Side-chain replacements in an antibody Fv against a DUF2288 protein

A tryptophan on a strand, just after a loop proline, is the most distinctive residue of this site on a DUF2288 domain-containing protein from Gammaproteobacteria. The surface around it mixes nonpolar side chains, charged groups and exposed backbone.

Target sequence: MSSVPSRDELKAKLNLETSRIHWHDLQTYFARGQVVRVAPELDILEVAAELASDNKTRFQQWMQESKVGDVAADLAQAWYDRNAELWAVVIAPWVLVQDRSGRVLH

Starting Fv: VH: QVELVQSGAEVKKPGESLKISCKGSGYTFTENNIGWVRQAPGKGLEWMGEIFPKRDYTEYSPSFQGQVTISADKSISTAYLQWSSLKASDTAMYYCARRGWIDLPLQYWGQGTLVTVSS VL: DIALTQPASVSGSPGQSITISCTGTSSNIGDNNYVSWYQQHPGKAPKLMIYEVSKRPSGVSNRFSGSKSGNTASLTISGLQAEDEADYYCSSIDSDTLHTVFGGGTKLTVL

All structures and binding effects here were computed, and only experiments could confirm them. Numbering is sequential along each chain. Each mutant was made from and compared with the parent sequence, meaning the best design up to that point.

Heavy Y57W, in CDR-H2, ranked far worse than the starting Fv. The tyrosine had rested against target A31 and R32 at the end of a helix, and with tryptophan the complex could not be modelled reliably. The larger ring may not have fitted there.

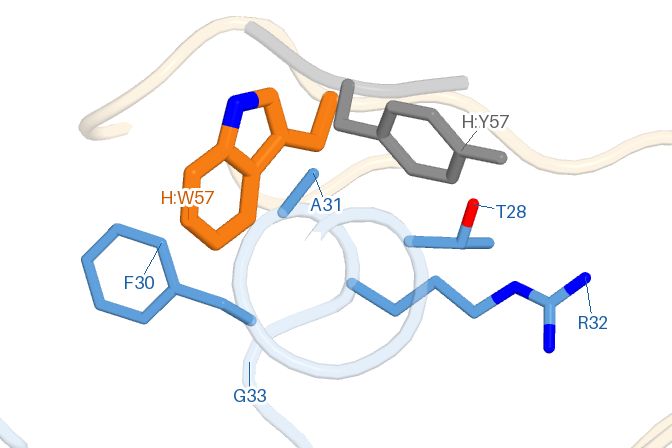
Heavy Y57W is overlaid on the parent pose near target A31 and R32, with the old side chain gray, the new one orange and target residues blue. Here and below, any dashes link polar atoms that lie close in one sampled model; a bond that most other predictions lack is treated as absent in the text.

Light D31R, in CDR-L1, outperformed the parent sequence in silico and was carried forward. The aspartate had formed a salt bridge with target K13, whereas the arginine found no lasting partner. Light Y34 gained a hydrogen bond to the target A92 backbone and packing against P93, while light L98 lost contact with target Y29. The benefit may have come indirectly through the tyrosine, since losing a salt bridge does not explain it.

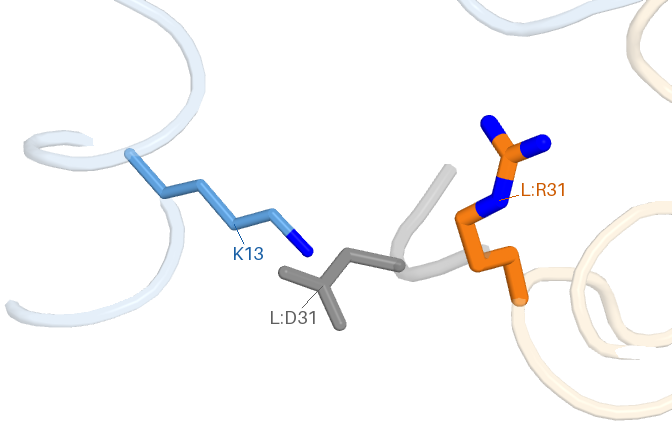
Light D31R is shown with target K13.

Light N33R, in the same loop, was predicted to weaken binding. Unlike the asparagine, the arginine reached target A92, touching it and hydrogen bonding to its backbone. Light Y34, however, lost its contacts with target A92 and P93 and bonded to the A52 backbone instead, while light I93 picked up target P93. The arginine seems to have displaced a more useful neighbour.

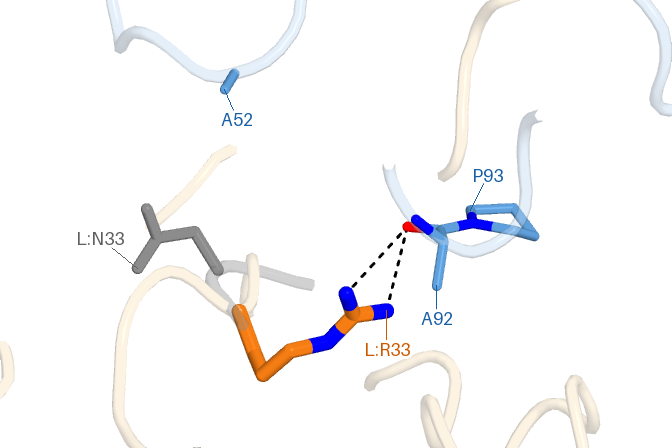
Light N33R is shown with target A52, A92 and P93.

Heavy F52V with heavy W101R was far inferior by the score. Heavy F52, in CDR-H2, had lain against target R32 and G33. Heavy W101, in CDR-H3, had hydrogen bonded to the target G33 backbone and covered V36, M63, G69, D70 and W94. No dependable pose emerged. Removing both rings probably cost too much packing, though their effects could not be separated.

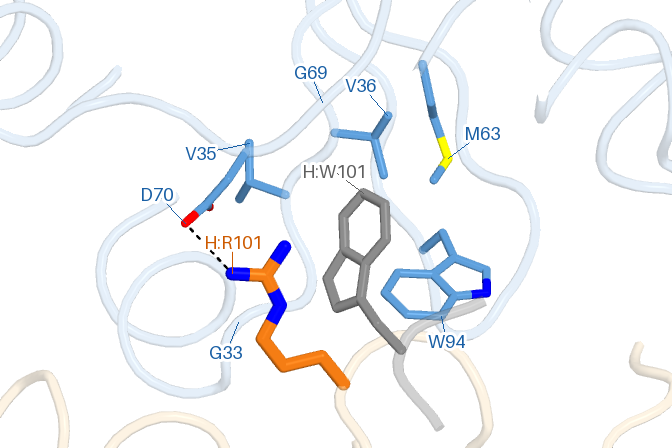
Heavy W101R is shown among target G33, V36, M63, D70 and W94.

Heavy D103R, in CDR-H3, ranked far worse and left the binding geometry uncertain. The aspartate had made no persistent target contact, so the contacts offered no explanation. The charge reversal might have disturbed the loop or repelled target K56.

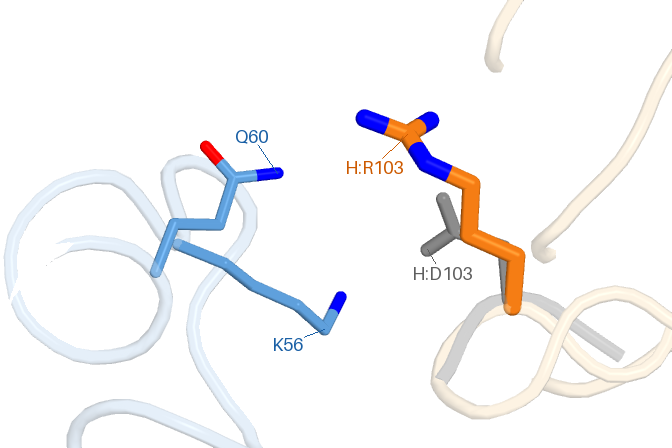
Heavy D103R is shown near target K56 and Q60.

The pair heavy F52R and heavy I102V underperformed badly in silico. It removed the ring from target R32 and G33 and shortened the CDR-H3 isoleucine that had nestled against target L51, K56 and F59. The mutant could not be placed with confidence, and lost nonpolar contact at either position could have been responsible.

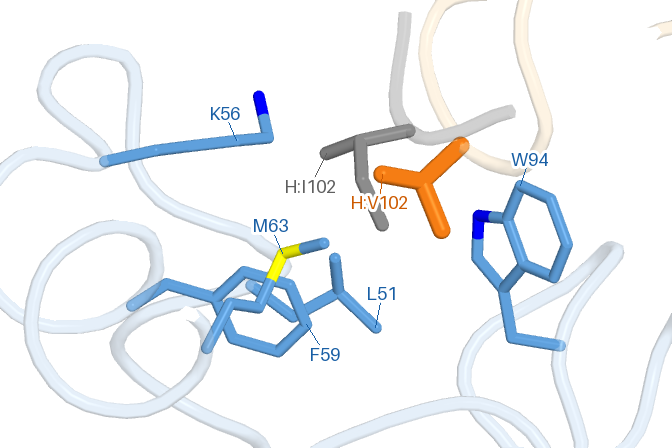
Heavy I102V is shown with target L51, K56 and F59.

Heavy I102H alone was predicted to be very harmful, again without a trustworthy pose. A polar imidazole was probably a poor substitute for isoleucine against the greasy side chains of target L51 and F59.

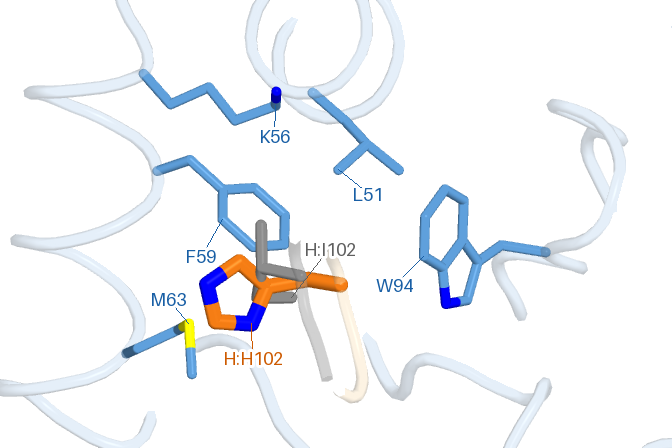
Heavy I102H is shown with target L51, K56 and F59.

Light S95L with light L98I, both in CDR-L3, was superior by the score and became the parent sequence. The serine had lacked a stable contact, but leucine reached target A92. Light residue 98 kept target P93 and exchanged R32 for Q34. Elsewhere, heavy W101 gained packing on target G33 and light Y34 lost it on target A92. More nonpolar cover over the target's alanine and proline plausibly helped, but neither replacement was tested alone.

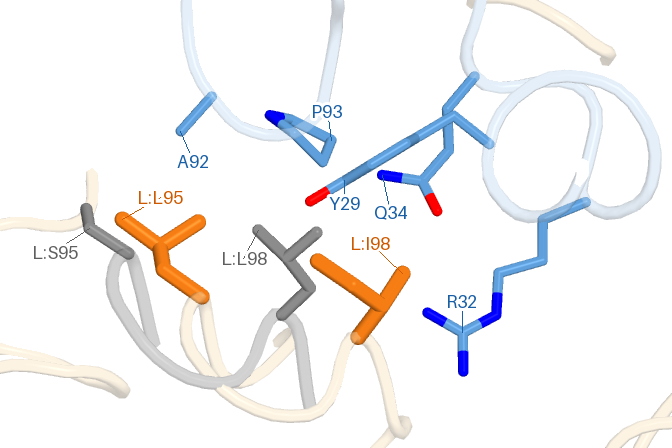
Light S95L and L98I are shown with target R32, Q34, A92 and P93.

Heavy Q107D, in CDR-H3, was predicted to strengthen binding and was kept. Neither side chain made steady contact with the target. Heavy W101 gained packing on target W94 and lost it on G33, and light Y34 moved its hydrogen bond from the target A92 backbone to W94. The effect was presumably indirect, perhaps through loop position or overall charge.

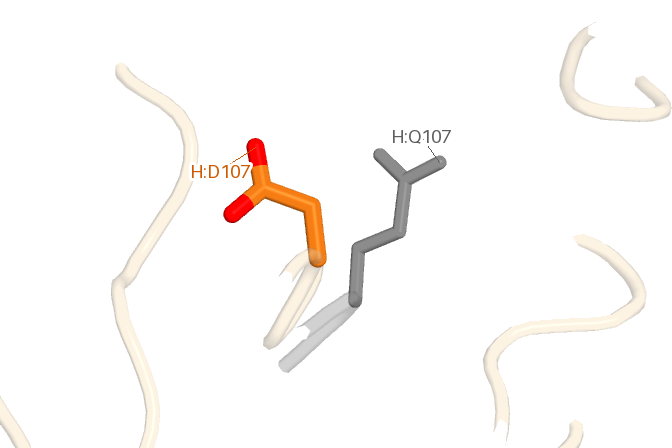
Heavy Q107D is shown with no target residue close enough to draw.

Combining heavy F52V with heavy W101Q gave a mutant that ranked far worse. Valine still met target R32 but no longer G33. Glutamine only grazed target M63 and W94, without the tryptophan's broad packing or backbone hydrogen bond. Heavy E31 no longer sat near the like charge of target D70, but any relief was apparently outweighed by the loss of the rings.

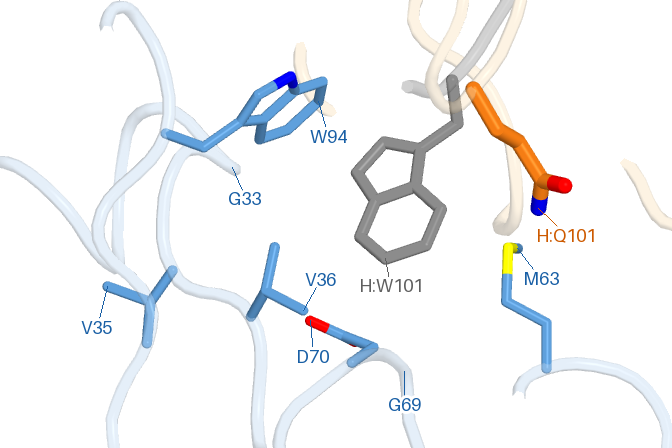
Heavy W101Q is shown among target G33, V36, M63 and W94.

Heavy L104W, in CDR-H3, underperformed the parent sequence in silico. Both leucine and tryptophan lay against target P93 and W94, so the added bulk reached no new partner. It may have fitted less comfortably, although the contacts did not show why.

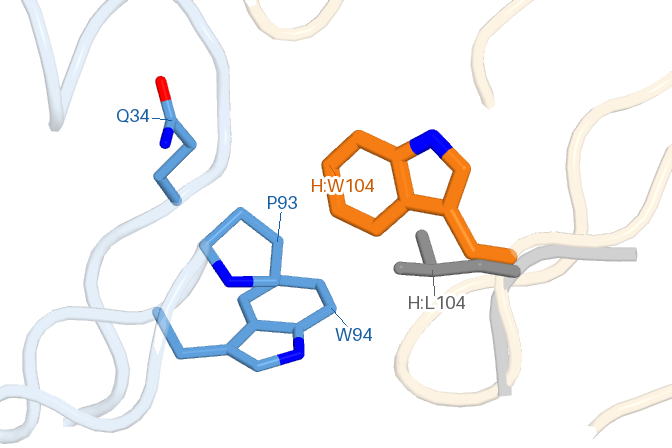
Heavy L104W is shown with target Q34, P93 and W94.

Heavy F52M with heavy R55F, both in CDR-H2, was predicted to weaken binding greatly. Methionine preserved the contacts with target R32 and G33. The arginine had formed a salt bridge with target D70, hydrogen bonded to the F30 and V71 backbones, and leaned on F30 and A31. Phenylalanine retained only the packing against target F30. The missing polar contacts were the likelier cause, though methionine may have contributed.

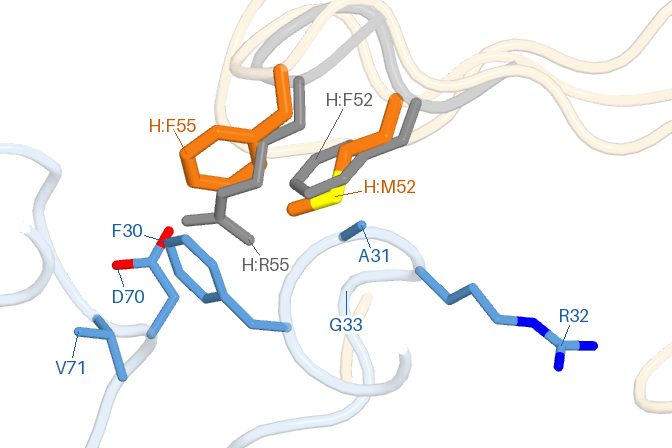
Heavy F52M and R55F are shown with target F30, R32, G33, D70 and V71.

Heavy R55W with heavy L104V was markedly inferior by the score and yielded no reliable model of the complex. Tryptophan could not supply the arginine's charge opposite target D70, and valine had less reach toward target P93 and W94. Either could have mattered.

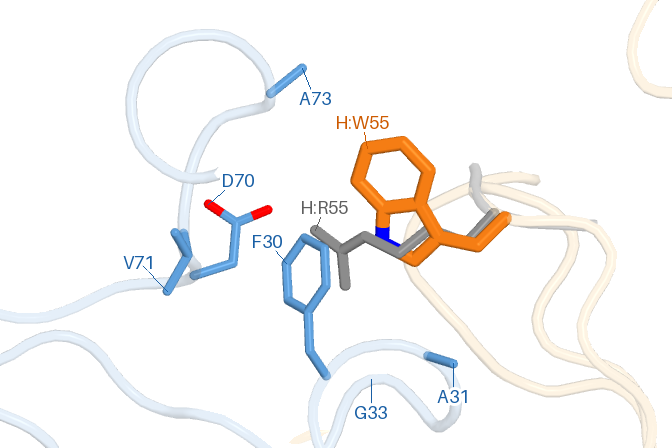
Heavy R55W is shown with target F30, A31, D70 and V71.

Heavy Y57W, tried again on the updated parent sequence, ranked far worse. Here the tyrosine had hydrogen bonded to target R32 as well as touching A31 and R32, and the mutant once more lacked a credible pose. The same result in both backgrounds suggested a local problem with the indole.

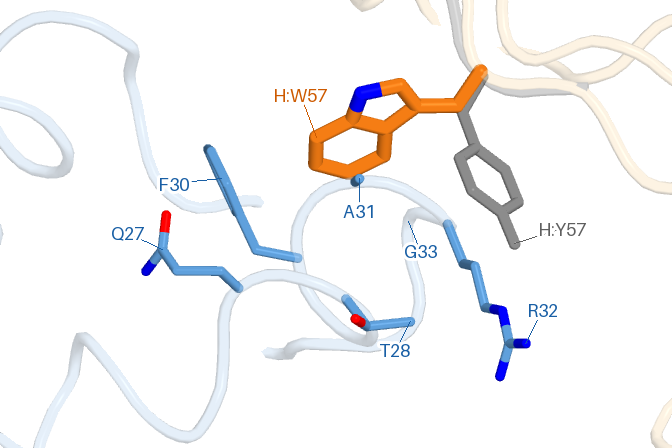
Heavy Y57W is overlaid on the parent pose beside target F30, A31 and R32.

Heavy I102Y was predicted to be harmful. Tyrosine kept target K56 and F59, added Q60 and M63, and hydrogen bonded to Q60, but it gave up L51 and W94. Heavy W101 also lost its packing against target D70. The new contacts were apparently worth less than the old ones.

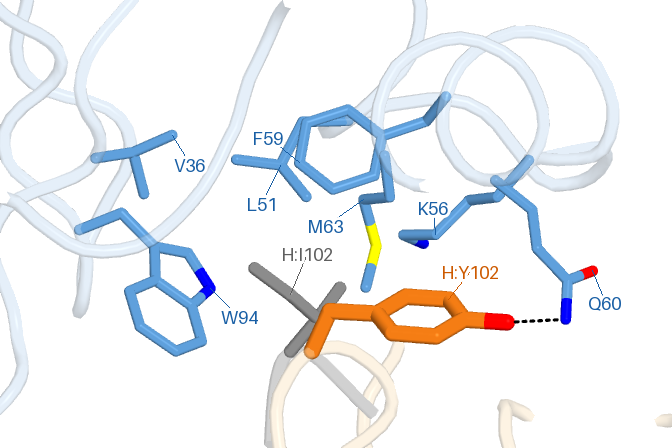
Heavy I102Y is shown with target L51, F59, Q60, M63 and W94.

Heavy I102W also underperformed in silico. Like tyrosine, it traded target L51 and W94 for Q60 and M63. Both large rings cost less than histidine had on an earlier parent, which suggested that this spot favoured a nonpolar side chain, ideally with isoleucine's compact, branched shape.

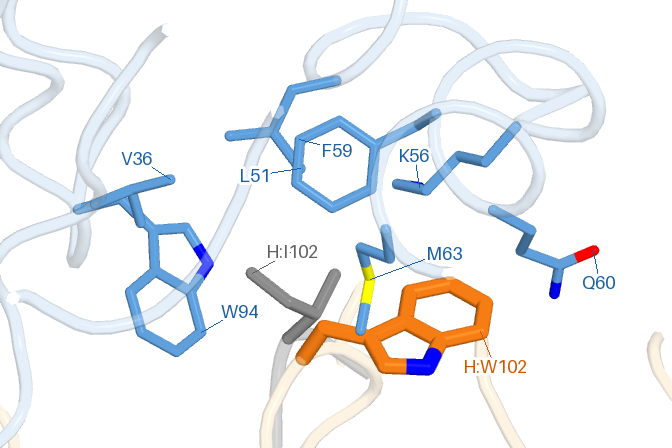
Heavy I102W is shown with target L51, F59, Q60, M63 and W94.

Heavy R55K ranked far worse than the parent sequence. Lysine kept the positive charge and still touched target F30 and A31, but the D70 salt bridge and the backbone hydrogen bonds to F30 and V71 were gone. Arginine's longer reach and flat guanidinium group, which donates hydrogen bonds in several directions, were probably needed to engage these partners together.

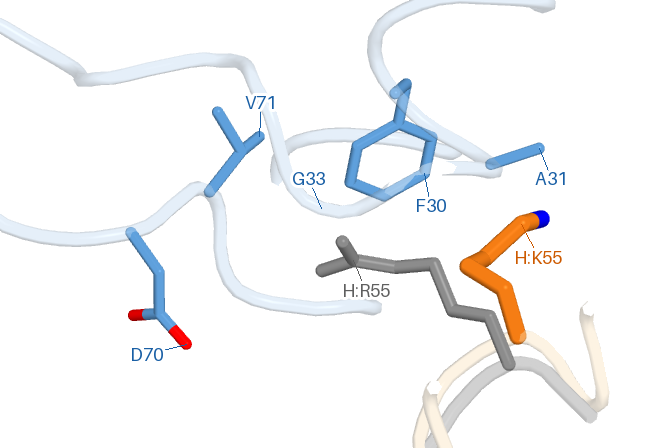
Heavy R55K is shown with target F30, A31, D70 and V71.

The best design overall carried light D31R, light S95L, light L98I and heavy Q107D. It ranked far better than the start, and its interface was predicted with moderate confidence.

Final Fv: VH: QVELVQSGAEVKKPGESLKISCKGSGYTFTENNIGWVRQAPGKGLEWMGEIFPKRDYTEYSPSFQGQVTISADKSISTAYLQWSSLKASDTAMYYCARRGWIDLPLDYWGQGTLVTVSS VL: DIALTQPASVSGSPGQSITISCTGTSSNIGRNNYVSWYQQHPGKAPKLMIYEVSKRPSGVSNRFSGSKSGNTASLTISGLQAEDEADYYCSSIDLDTIHTVFGGGTKLTVL

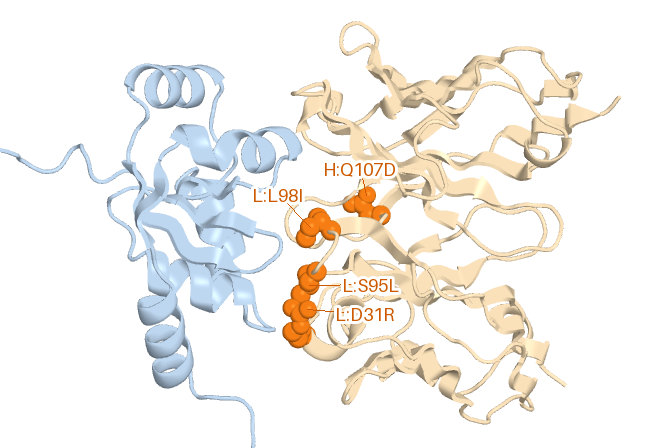
The whole final complex is shown with the target pale blue, the binder pale orange and the side chains that differ from the start as orange spheres.

Taken together, the predictions favoured an arginine at heavy 55 to link target D70 with the F30 and V71 backbones, flanked by heavy F52 and Y57 against target A31 to G33. In CDR-H3 they favoured tryptophan at heavy 101 over target V36, M63 and W94, isoleucine at heavy 102 against target L51 and F59, and leucine at heavy 104 on target P93 and W94. The case for heavy F52 and W101 rested only on paired replacements.

On the light chain, the predictions favoured aliphatic side chains at 95 and 98 over target A92 and P93, with light Y34 free to reach target P93 and W94. Arginine at light 31 and aspartate at heavy 107 were preferred without making steady contacts. The changes to avoid were added bulk at heavy 57, 102 or 104, histidine at heavy 102, arginine at heavy 103 or light 33, and giving up heavy R55, even for lysine.